The target is a toxin from Bacteroidota, or possibly one domain of it. The site is a helical surface with a stretch of strand beside it, and it mixes hydrophobic and charged side chains. The binder is a nanobody of 113 residues.

Target sequence: MAKYRLSNTAKEDLIRIHHYGVQKFGLQQADEYFETFFEYFEVIARRPYSFEAVDFIKKGYRRFVCGSDSIYYKVNEQTVDIMAIVGQQDLKNKL

Starting nanobody: DVQLQASGGGSVQAGGSLRLSCVASQNINSFLFMGWYRQVPGSQRERVALILLRYISSAGSVEGRFTISRDNAKNSIYLQMNNLKPEDSAVYYCRAITNTAYWGQGTQVTVSS

Predicted structure:
Amino acid sequence: MAKYRLSNTAKEDLIRIHHYGVQKFGLQQADEYFETFFEYFEVIARRPYSFEAVDFIKKGYRRFVCGSDSIYYKVNEQTVDIMAIVGQQDLKNKL
Amino acid sequence: DVQLQASGGGSVQAGGSLRLSCVASQNINSFLFMGWYRQVPGSQRERVALILLRYISSAGSVEGRFTISRDNAKNSIYLQMNNLKPEDSAVYYCRAITNTAYWGQGTQVTVSS
């Protein structure tokens, strides 16, 4: 059974992204983008090996690109762990 | 795991009011997100109203008519629905996000003209 789980880092990333979106684009757009992430998490959980492996960044990690943000995750036996959600400039700090 | 119990649905005439409740099996203080969604058979679930951290939002179609609220002491959220319309008829679901997403069982709301 394919499931996903958010790491604490990924939760903090979602909070940061939503807060930024509220300030820049307004609450409605920020909420829509937030919900879109959960659609992406479901896609990742259903097809965990369909997206780019990024072992050169961190061993065992994969990446799903969505807009200007990237979702970094790893696959466990029965779950996908969402490890971070980062913009391009934050990559090395999050991984 | 988190269990979510939704209640308060029922039948009401257009213009009436209902209050939905959703009780979580755990402390909701640390939840990332709680909210209400609704679904008409054959359609996707759609967003109704959300509490994300301290932000409260609602879909445009229910703006001004529905109010979401939270009571941390009772581990509950509520949806106050006023001036109900037949197009509000649906199964209403509560949702919570901790480290993953949980859904409650739905409660049916039926609004007759």
């Amino acid at each position: 059974m394919a499931k996903y789980r958010l790491s604490n880092t990924a939760k903090e990333d979602l909070i940061r992204i939503h807060h930024y979106g509220v300030q820049k684009f307004g609450l409605q757009q920020a909420d829509e983008y937030f919900e879109t992430f959960f659609e992406y998490f479901e896609v990742i959980a259903r097809r965990p090996y369909s997206f780019e492996a990024v072992d050169f960044i961190k061993k065992g990690y994969r990446r799903f690109v969505c807009g200007s943000d990237s979702i970094y995750y790893k696959v466990n036996e029965q779950t996908v762990d969402i490890m971070a959600i980062v913009g391009q400039q934050d990559l090395k700090n999050k991984l | 795991d988190v269990q979510l119990q939704a209640s308060g649905g029922g039948s009401v005439q257009a213009g009436g009011s209902l209050r939905l409740s959703c009780v979580a099996s755990q402390n909701i203080n640390s939840f990332l997100f709680m909210g209400w969604y609704r679904q008409v058979p054959g359609s996707q679930r759609e967003r109704v109203a959300l509490i994300l951290l301290r932000y409260i939002s609602s879909a445009g179609s229910v703006e001004g008519r529905f109010t979401i609220s939270r009571d941390n002491a009772k581990n509950s959220i509520y949806l106050q629905m006023n001036n109900l319309k037949p197009e509000d008829s649906a199964v209403y679901y509560c949702r919570a996000i901790t480290n993953t997403a949980y859904w409650g069982q739905g409660t049916q709301v039926t609004v007759s003209s």

Residues are numbered sequentially along each chain, not by an antibody scheme. Every structure and binding outcome here is computed, not measured. Each trial edits the best design so far and is compared with it, and only edits that improve on it are kept.

## Trial 1

The binder's F33, in CDR1, rests against target F34, while its I56, in CDR2, grazes target L27. What happens with F33P and I56Y?

The pair is predicted to be deleterious. No reliable binding arrangement emerges, so contacts cannot explain the result. Losing the aromatic ring or constraining CDR1 with proline may contribute.

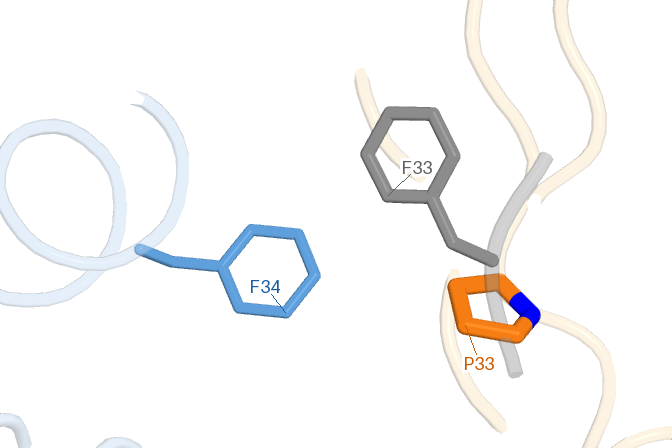
F33P near target F34, with the variant laid onto the earlier pose; in close-ups the old side chain is gray, the new one orange and target residues blue. The close-ups each come from a single predicted structure, whose polar contacts are dashed; the text goes by what most predictions agree on, which may be fewer bonds.

## Trial 2

In the binder's CDR2, L53 touches target I15, and in CDR3, N99 forms a backbone hydrogen bond with target L6. How do L53G and N99D fare?

They are predicted to be strongly beneficial and are kept. G53 makes no lasting contact, but D99 retains the backbone bond and adds salt bridges to target R5 and K11. The binder's R95 also pairs with target E35. An acid facing a basic patch is a plausible reason, though neither edit is tested alone.

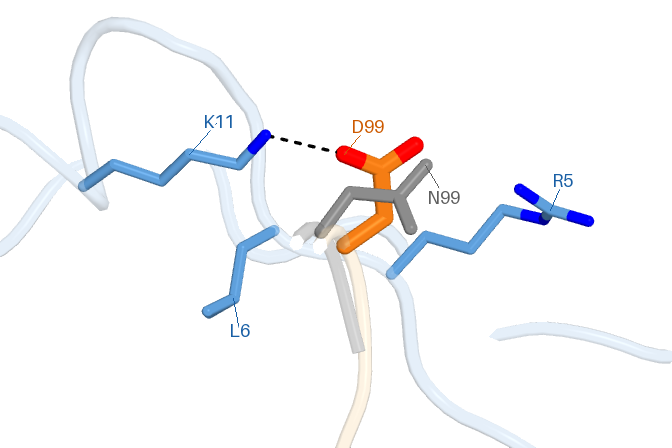
N99D with target R5, L6 and K11.

## Trial 3

The binder's F33 lies against target F34, and its T100 touches target Y4 and hydrogen-bonds to that residue's backbone. What do F33K and T100R do?

This combination is predicted to be beneficial and carries forward. K33 still touches target F34 and forms salt bridges with target D31 and E35, while R100 stays against target Y4. Lysine probably suits this spot because its carbon chain can lie along the ring while its charged tip reaches the acids.

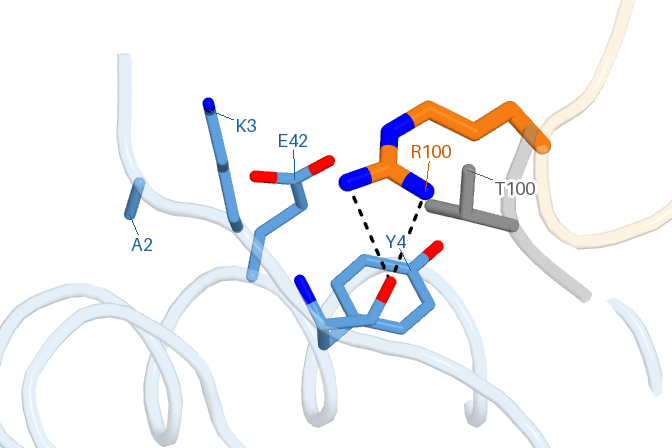
T100R with target A2, K3, Y4 and E42.

## Trial 4

The binder's L32 sits against target K11, I15 and F34, and its L52 against target H18 and F34. Can L32Y and L52Q take their places?

The edits are predicted to be strongly deleterious, and the complex cannot be modelled with confidence. Tyrosine's bulk or glutamine's polarity may be a poor match for this largely hydrophobic patch.

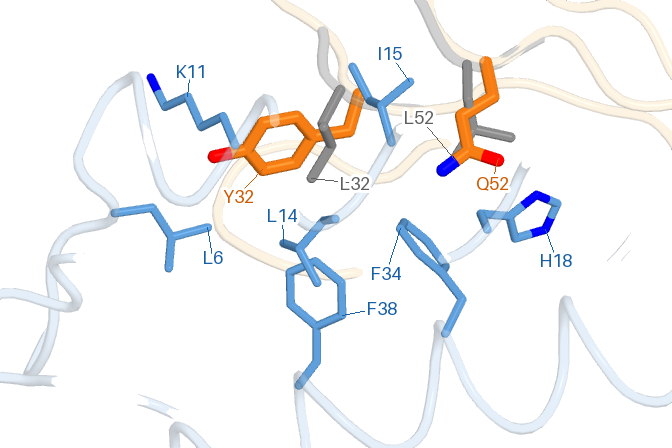
L32Y and L52Q with target L6, K11, L14, I15, H18, F34 and F38.

## Trial 5

The binder's K33 bridges to target D31 and E35, and its R95 to target E35. What follows from K33Q and R95K?

A strongly deleterious effect is predicted. Q33 keeps only the contact with target F34, and K95 scarcely reaches target E35. Both positions lose their salt bridges, which suggests that the acids need positive charge with the right reach.

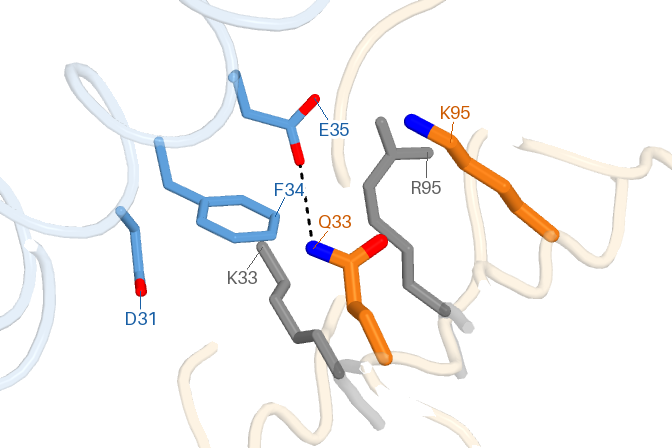
K33Q and R95K with target D31, F34 and E35.

## Trial 6

The binder's L52 contacts target H18 and F34, while its A59 brushes target L27 and Q28. How does the interface take L52K and A59D?

These charges are predicted to be strongly deleterious. With no dependable pose, the cause is uncertain, but burying a charge against target F34 without an acidic partner could be costly.

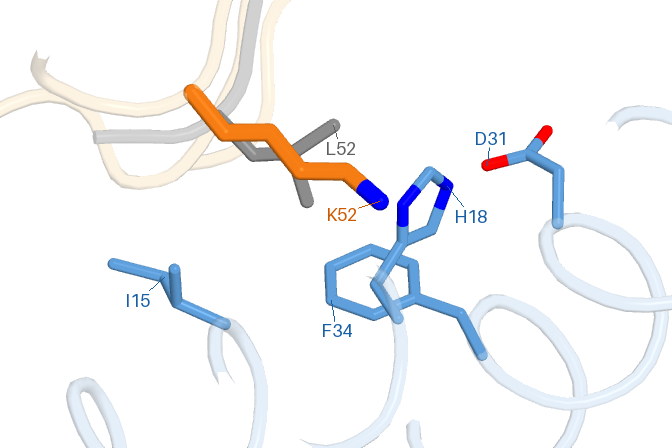
L52K with target I15, H18, D31 and F34, the variant laid onto the earlier pose.

## Trial 7

The binder's A59 lies just within reach of target L27 and Q28, and its I97 leans on target F38. What about A59P and I97V?

Together they are predicted to be deleterious. P59 stays peripheral, V97 touches target F34 and F38, and the binder's Y37 loses its hydrogen bond to target E35. That loss may matter, but the contacts offer no clear explanation.

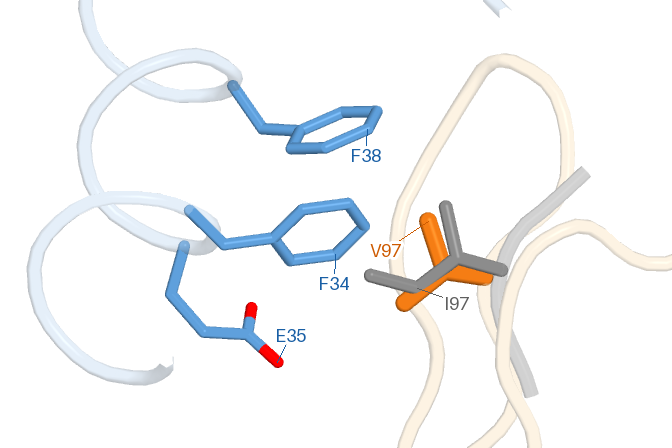
I97V with target F34, E35 and F38.

## Trial 8

The binder's K33 meets target D31, F34 and E35, whereas its S58 only skims target L27. What comes of K33R and S58P?

The change is predicted to be strongly deleterious, leaving no trustworthy pose. Arginine keeps the charge, but its broader tip may not fit, or proline may distort CDR2. The two possibilities cannot be separated.

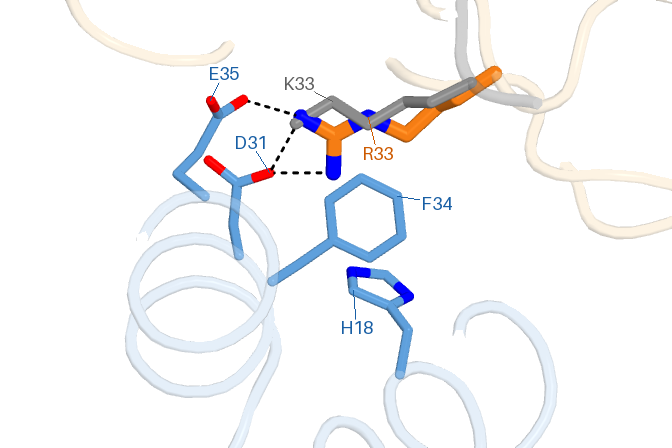
K33R with target H18, D31, F34 and E35.

## Trial 9

The binder's L32 nestles against target K11, I15 and F34, and its T98 lightly touches target L6 and F38. What is the effect of L32M and T98F?

They are predicted to be strongly deleterious. M32 contacts target K11, L14 and F38, leaving I15 and F34, and F98 finds no consistent partner. The binder's D99 loses its salt bridge to target K11, so the edits may unsettle the neighbouring CDR3 contacts.

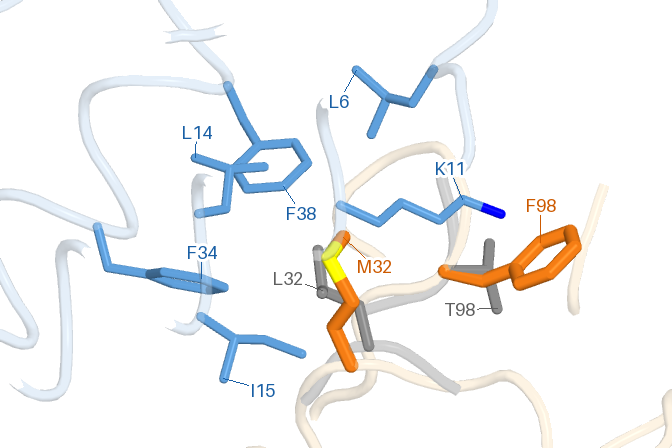
L32M and T98F with target L6, K11, L14, I15, F34 and F38.

## Trial 10

The binder's L32 lies against target I15, F34 and the basic K11, and its R95 pairs with target E35. How do L32D and R95H compare?

The result is predicted to be strongly deleterious. In a shifted pose, D32 forms salt bridges with target R5 and K11, but H95 disengages and the binder's K33 loses target D31 and F34. The new ion pairs apparently cannot repay what is given up.

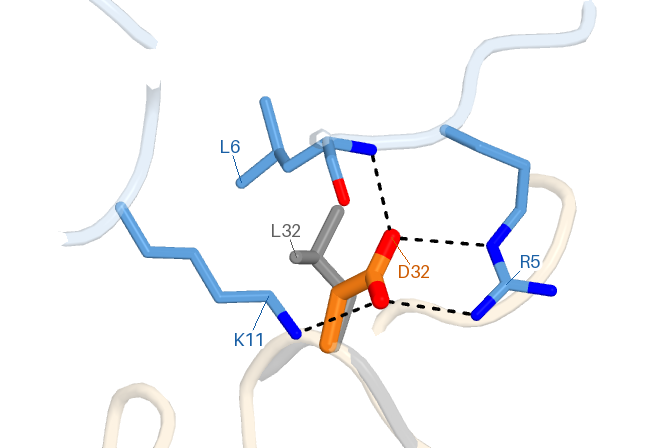
L32D with target R5, L6 and K11, the old binder laid onto the new pose.

## Trial 11

The binder's K33 contacts target D31, F34 and E35, and its Y55 rests on target I15 and H19. Where do K33Y and Y55R lead?

This pair is predicted to be strongly deleterious. R55 remains against target H19, and Y33 keeps target F34 but forms no salt bridges. As with glutamine, removing the charge at binder position 33 is a likely cost.

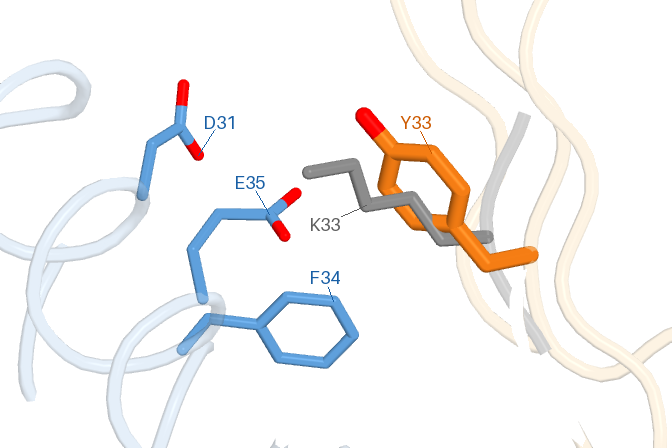
K33Y with target D31, F34 and E35.

## Trial 12

The binder's S57 touches target V22, while its A101, in CDR3, has no regular partner. What do S57A and A101P bring?

Their effect is predicted to be beneficial, and both are kept. A57 sits against target L27 and P101 against target F38, while the binder's L50 and L52 gain contacts with target H18 and I15, respectively. Added nonpolar contact may explain this, and proline may also steady the loop.

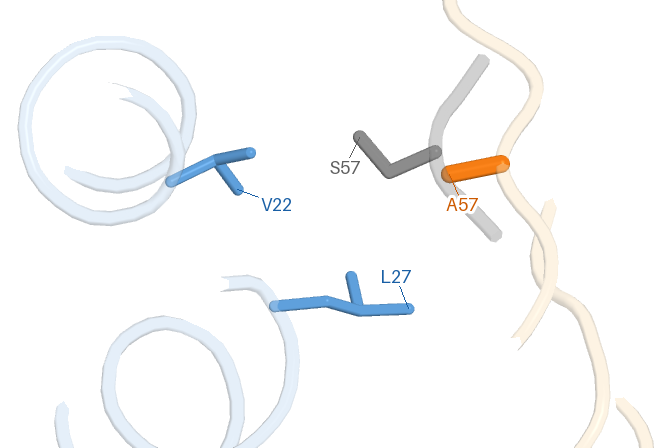
S57A with target V22 and L27.

## Trial 13

The binder's A57 contacts target L27, which its S58 only brushes. What changes with the larger side chains of A57L and S58Y?

The edits are predicted to be neutral and are not kept. L57 reaches target V22 as well as L27, and Y58 remains at the margin. This edge seems to accept extra bulk without rewarding it.

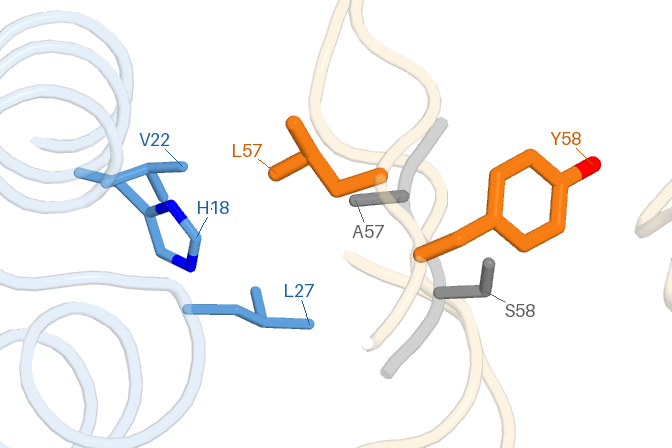
A57L and S58Y with target H18, V22 and L27.

## Trial 14

The binder's Y55 lies against target H18 and H19. Its R100 touches target Y4 and by now also forms a salt bridge with target E42. How do Y55R and R100E turn out?

A neutral effect is predicted, so the best design so far stands. R55 hydrogen-bonds to target H19, and E100 keeps target Y4 but loses the bridge. Either both positions are tolerant, or a gain at one offsets a loss at the other.

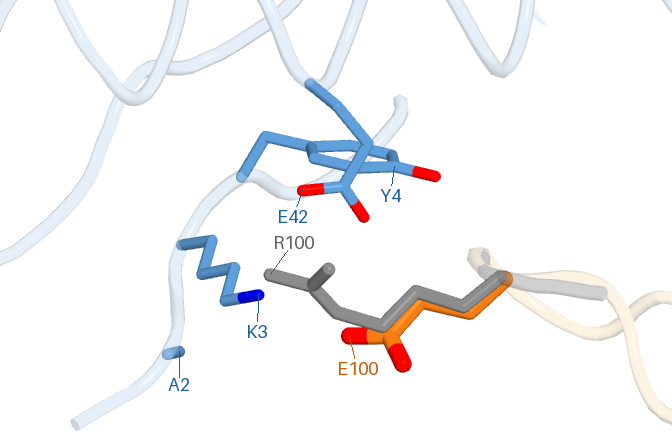
R100E with target A2, K3, Y4 and E42.

## Trial 15

The binder's L50 touches target H18, L27 and D31, and its I97 touches target F38. What happens when L50I and I97L swap these isomers?

The swap is predicted to be deleterious. I50 retains only target L27, while L97 contacts target F34 and F38. The binder's Y37 loses its hydrogen bonds to target D31 and E35, suggesting that branching affects how the surfaces seat together.

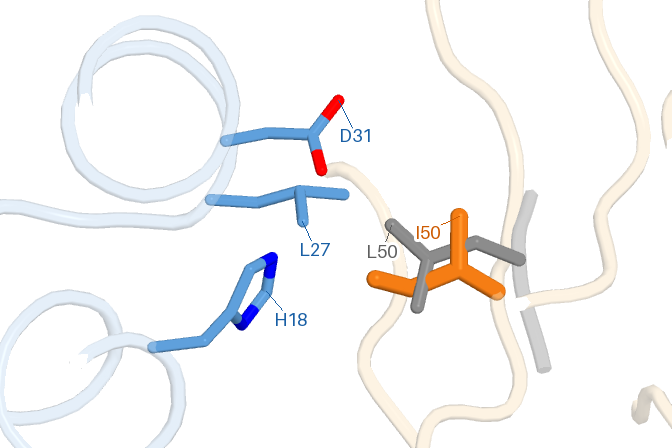
L50I with target H18, L27 and D31.

## Trial 16

The binder's L32 meets target K11, I15 and F34, and its S58 is at the fringe of target L27. How do L32Y and S58P behave together?

They are predicted to be strongly deleterious. Y32 keeps leucine's partners, adds target F38 and hydrogen-bonds to the backbone of target K11, while P58 stays marginal. These contacts do not explain the decline, although each edit has already appeared in a pair that fared badly.

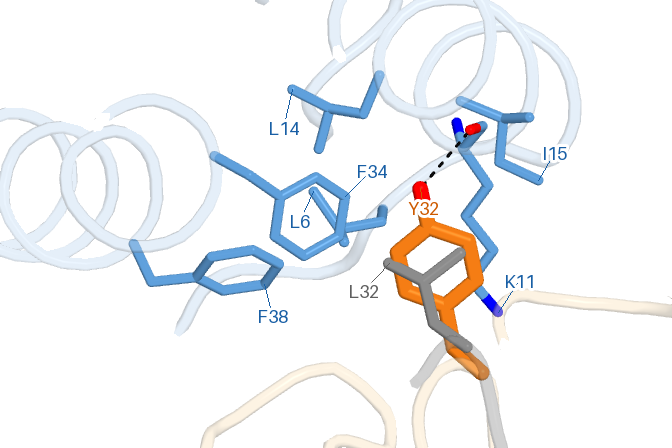
L32Y with target L6, K11, L14, I15, F34 and F38.

## Trial 17

The binder's K33 spans target D31, F34 and E35, and its L52 contacts target I15, H18 and F34. What results from K33Y and L52F?

This combination is predicted to be strongly deleterious. F52 adds target L14 to leucine's contacts, but Y33 has no salt bridges, and the binder's Y37 loses its bonds to target D31 and E35. Leaving those acids with fewer partners probably outweighs any extra packing.

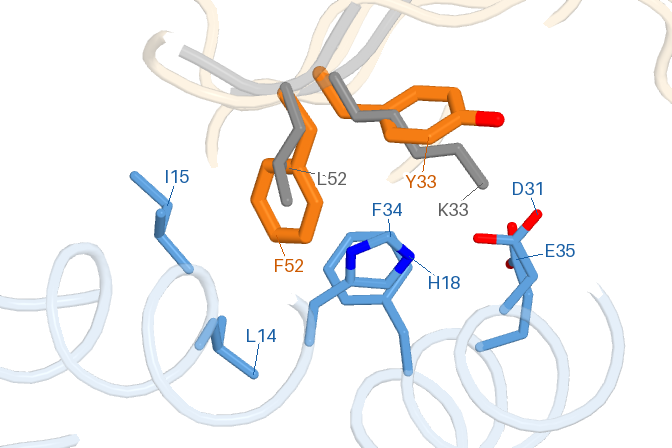
L52F and K33Y with target L14, I15, H18, D31, F34 and E35.

## Trial 18

The binder's L50 lies against target H18, L27 and D31. Its D99 runs along target Y4, R5 and L6 and bridges to target K11. What do L50Q and D99I do?

The pair is predicted to be deleterious. Q50 hydrogen-bonds to target H18 and D31, and I99 stays beside the strand but loses the salt bridge and a hydrogen bond to target L6. This fits a preference for an acid there, though glutamine may share the cost.

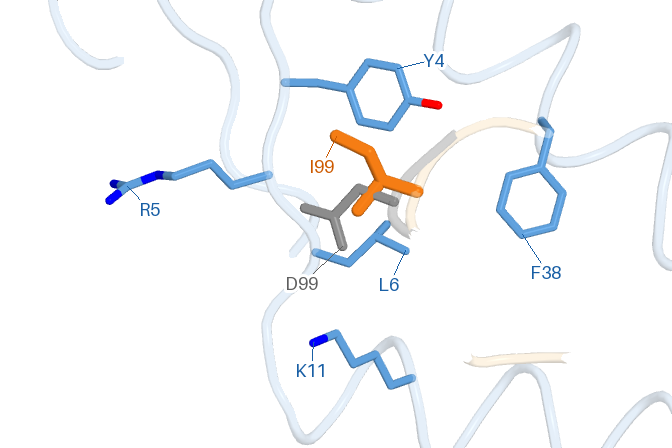
D99I with target Y4, R5, L6, K11 and F38.

## Trial 19

The binder's K33 pairs with target D31 and E35, and its R100 with target E42. How do K33Y and R100E fare?

Together they are predicted to be strongly deleterious. Y33 touches only target F34, and E100 sits near the like charge of target E42. R100E is part of a neutral pair in trial 14, whereas every pair containing K33Y fares badly, so losing the lysine is the likelier cause.

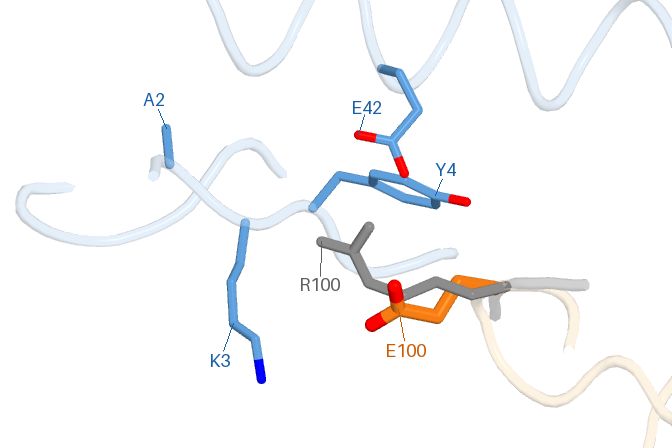
R100E with target A2, K3, Y4 and E42.

## What the target wants

The best design overall comes from trial 12 and carries F33K, L53G, S57A, N99D, T100R and A101P. It is predicted to bind far better than the starting nanobody, with a confidently modelled interface.

Final nanobody: DVQLQASGGGSVQAGGSLRLSCVASQNINSFLKMGWYRQVPGSQRERVALILGRYIASAGSVEGRFTISRDNAKNSIYLQMNNLKPEDSAVYYCRAITDRPYWGQGTQVTVSS

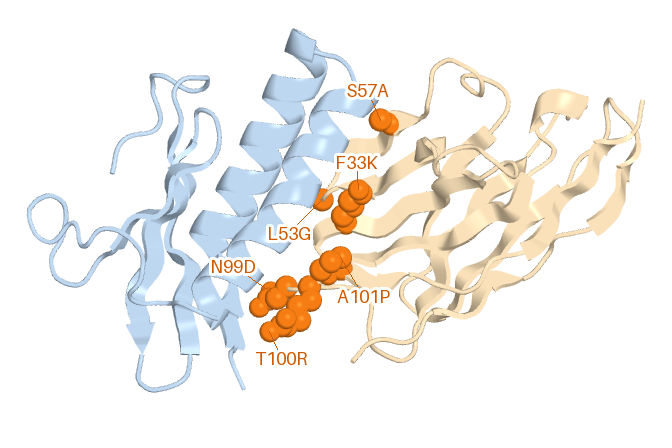
The final complex, with the target pale blue, the binder pale orange and side chains that differ from the start as orange spheres.

The predictions favor matching charge on either side of a hydrophobic centre. Target D31 and E35 are best served by the binder's K33, supported by R95 and the framework residues Y37 and R47. At the target's strand, the favored partner is an acid at binder position 99, which bonds to the backbone and reaches target K11.

Between these regions, the predictions favor leucine at binder positions 32, 50 and 52, covering target I15, H18, L27 and F34, and I97 and P101 against target F38. Binder positions 55, 57 and 100 appear more flexible in what they accept.

Because edits come in pairs, individual preferences remain inferences. Still, the predictions argue against replacing K33 or R95, even with another basic residue, against changing the size or polarity of the central leucines, and against proline at binder position 58. They favor keeping the central salt bridges and close fit over simply adding contacts.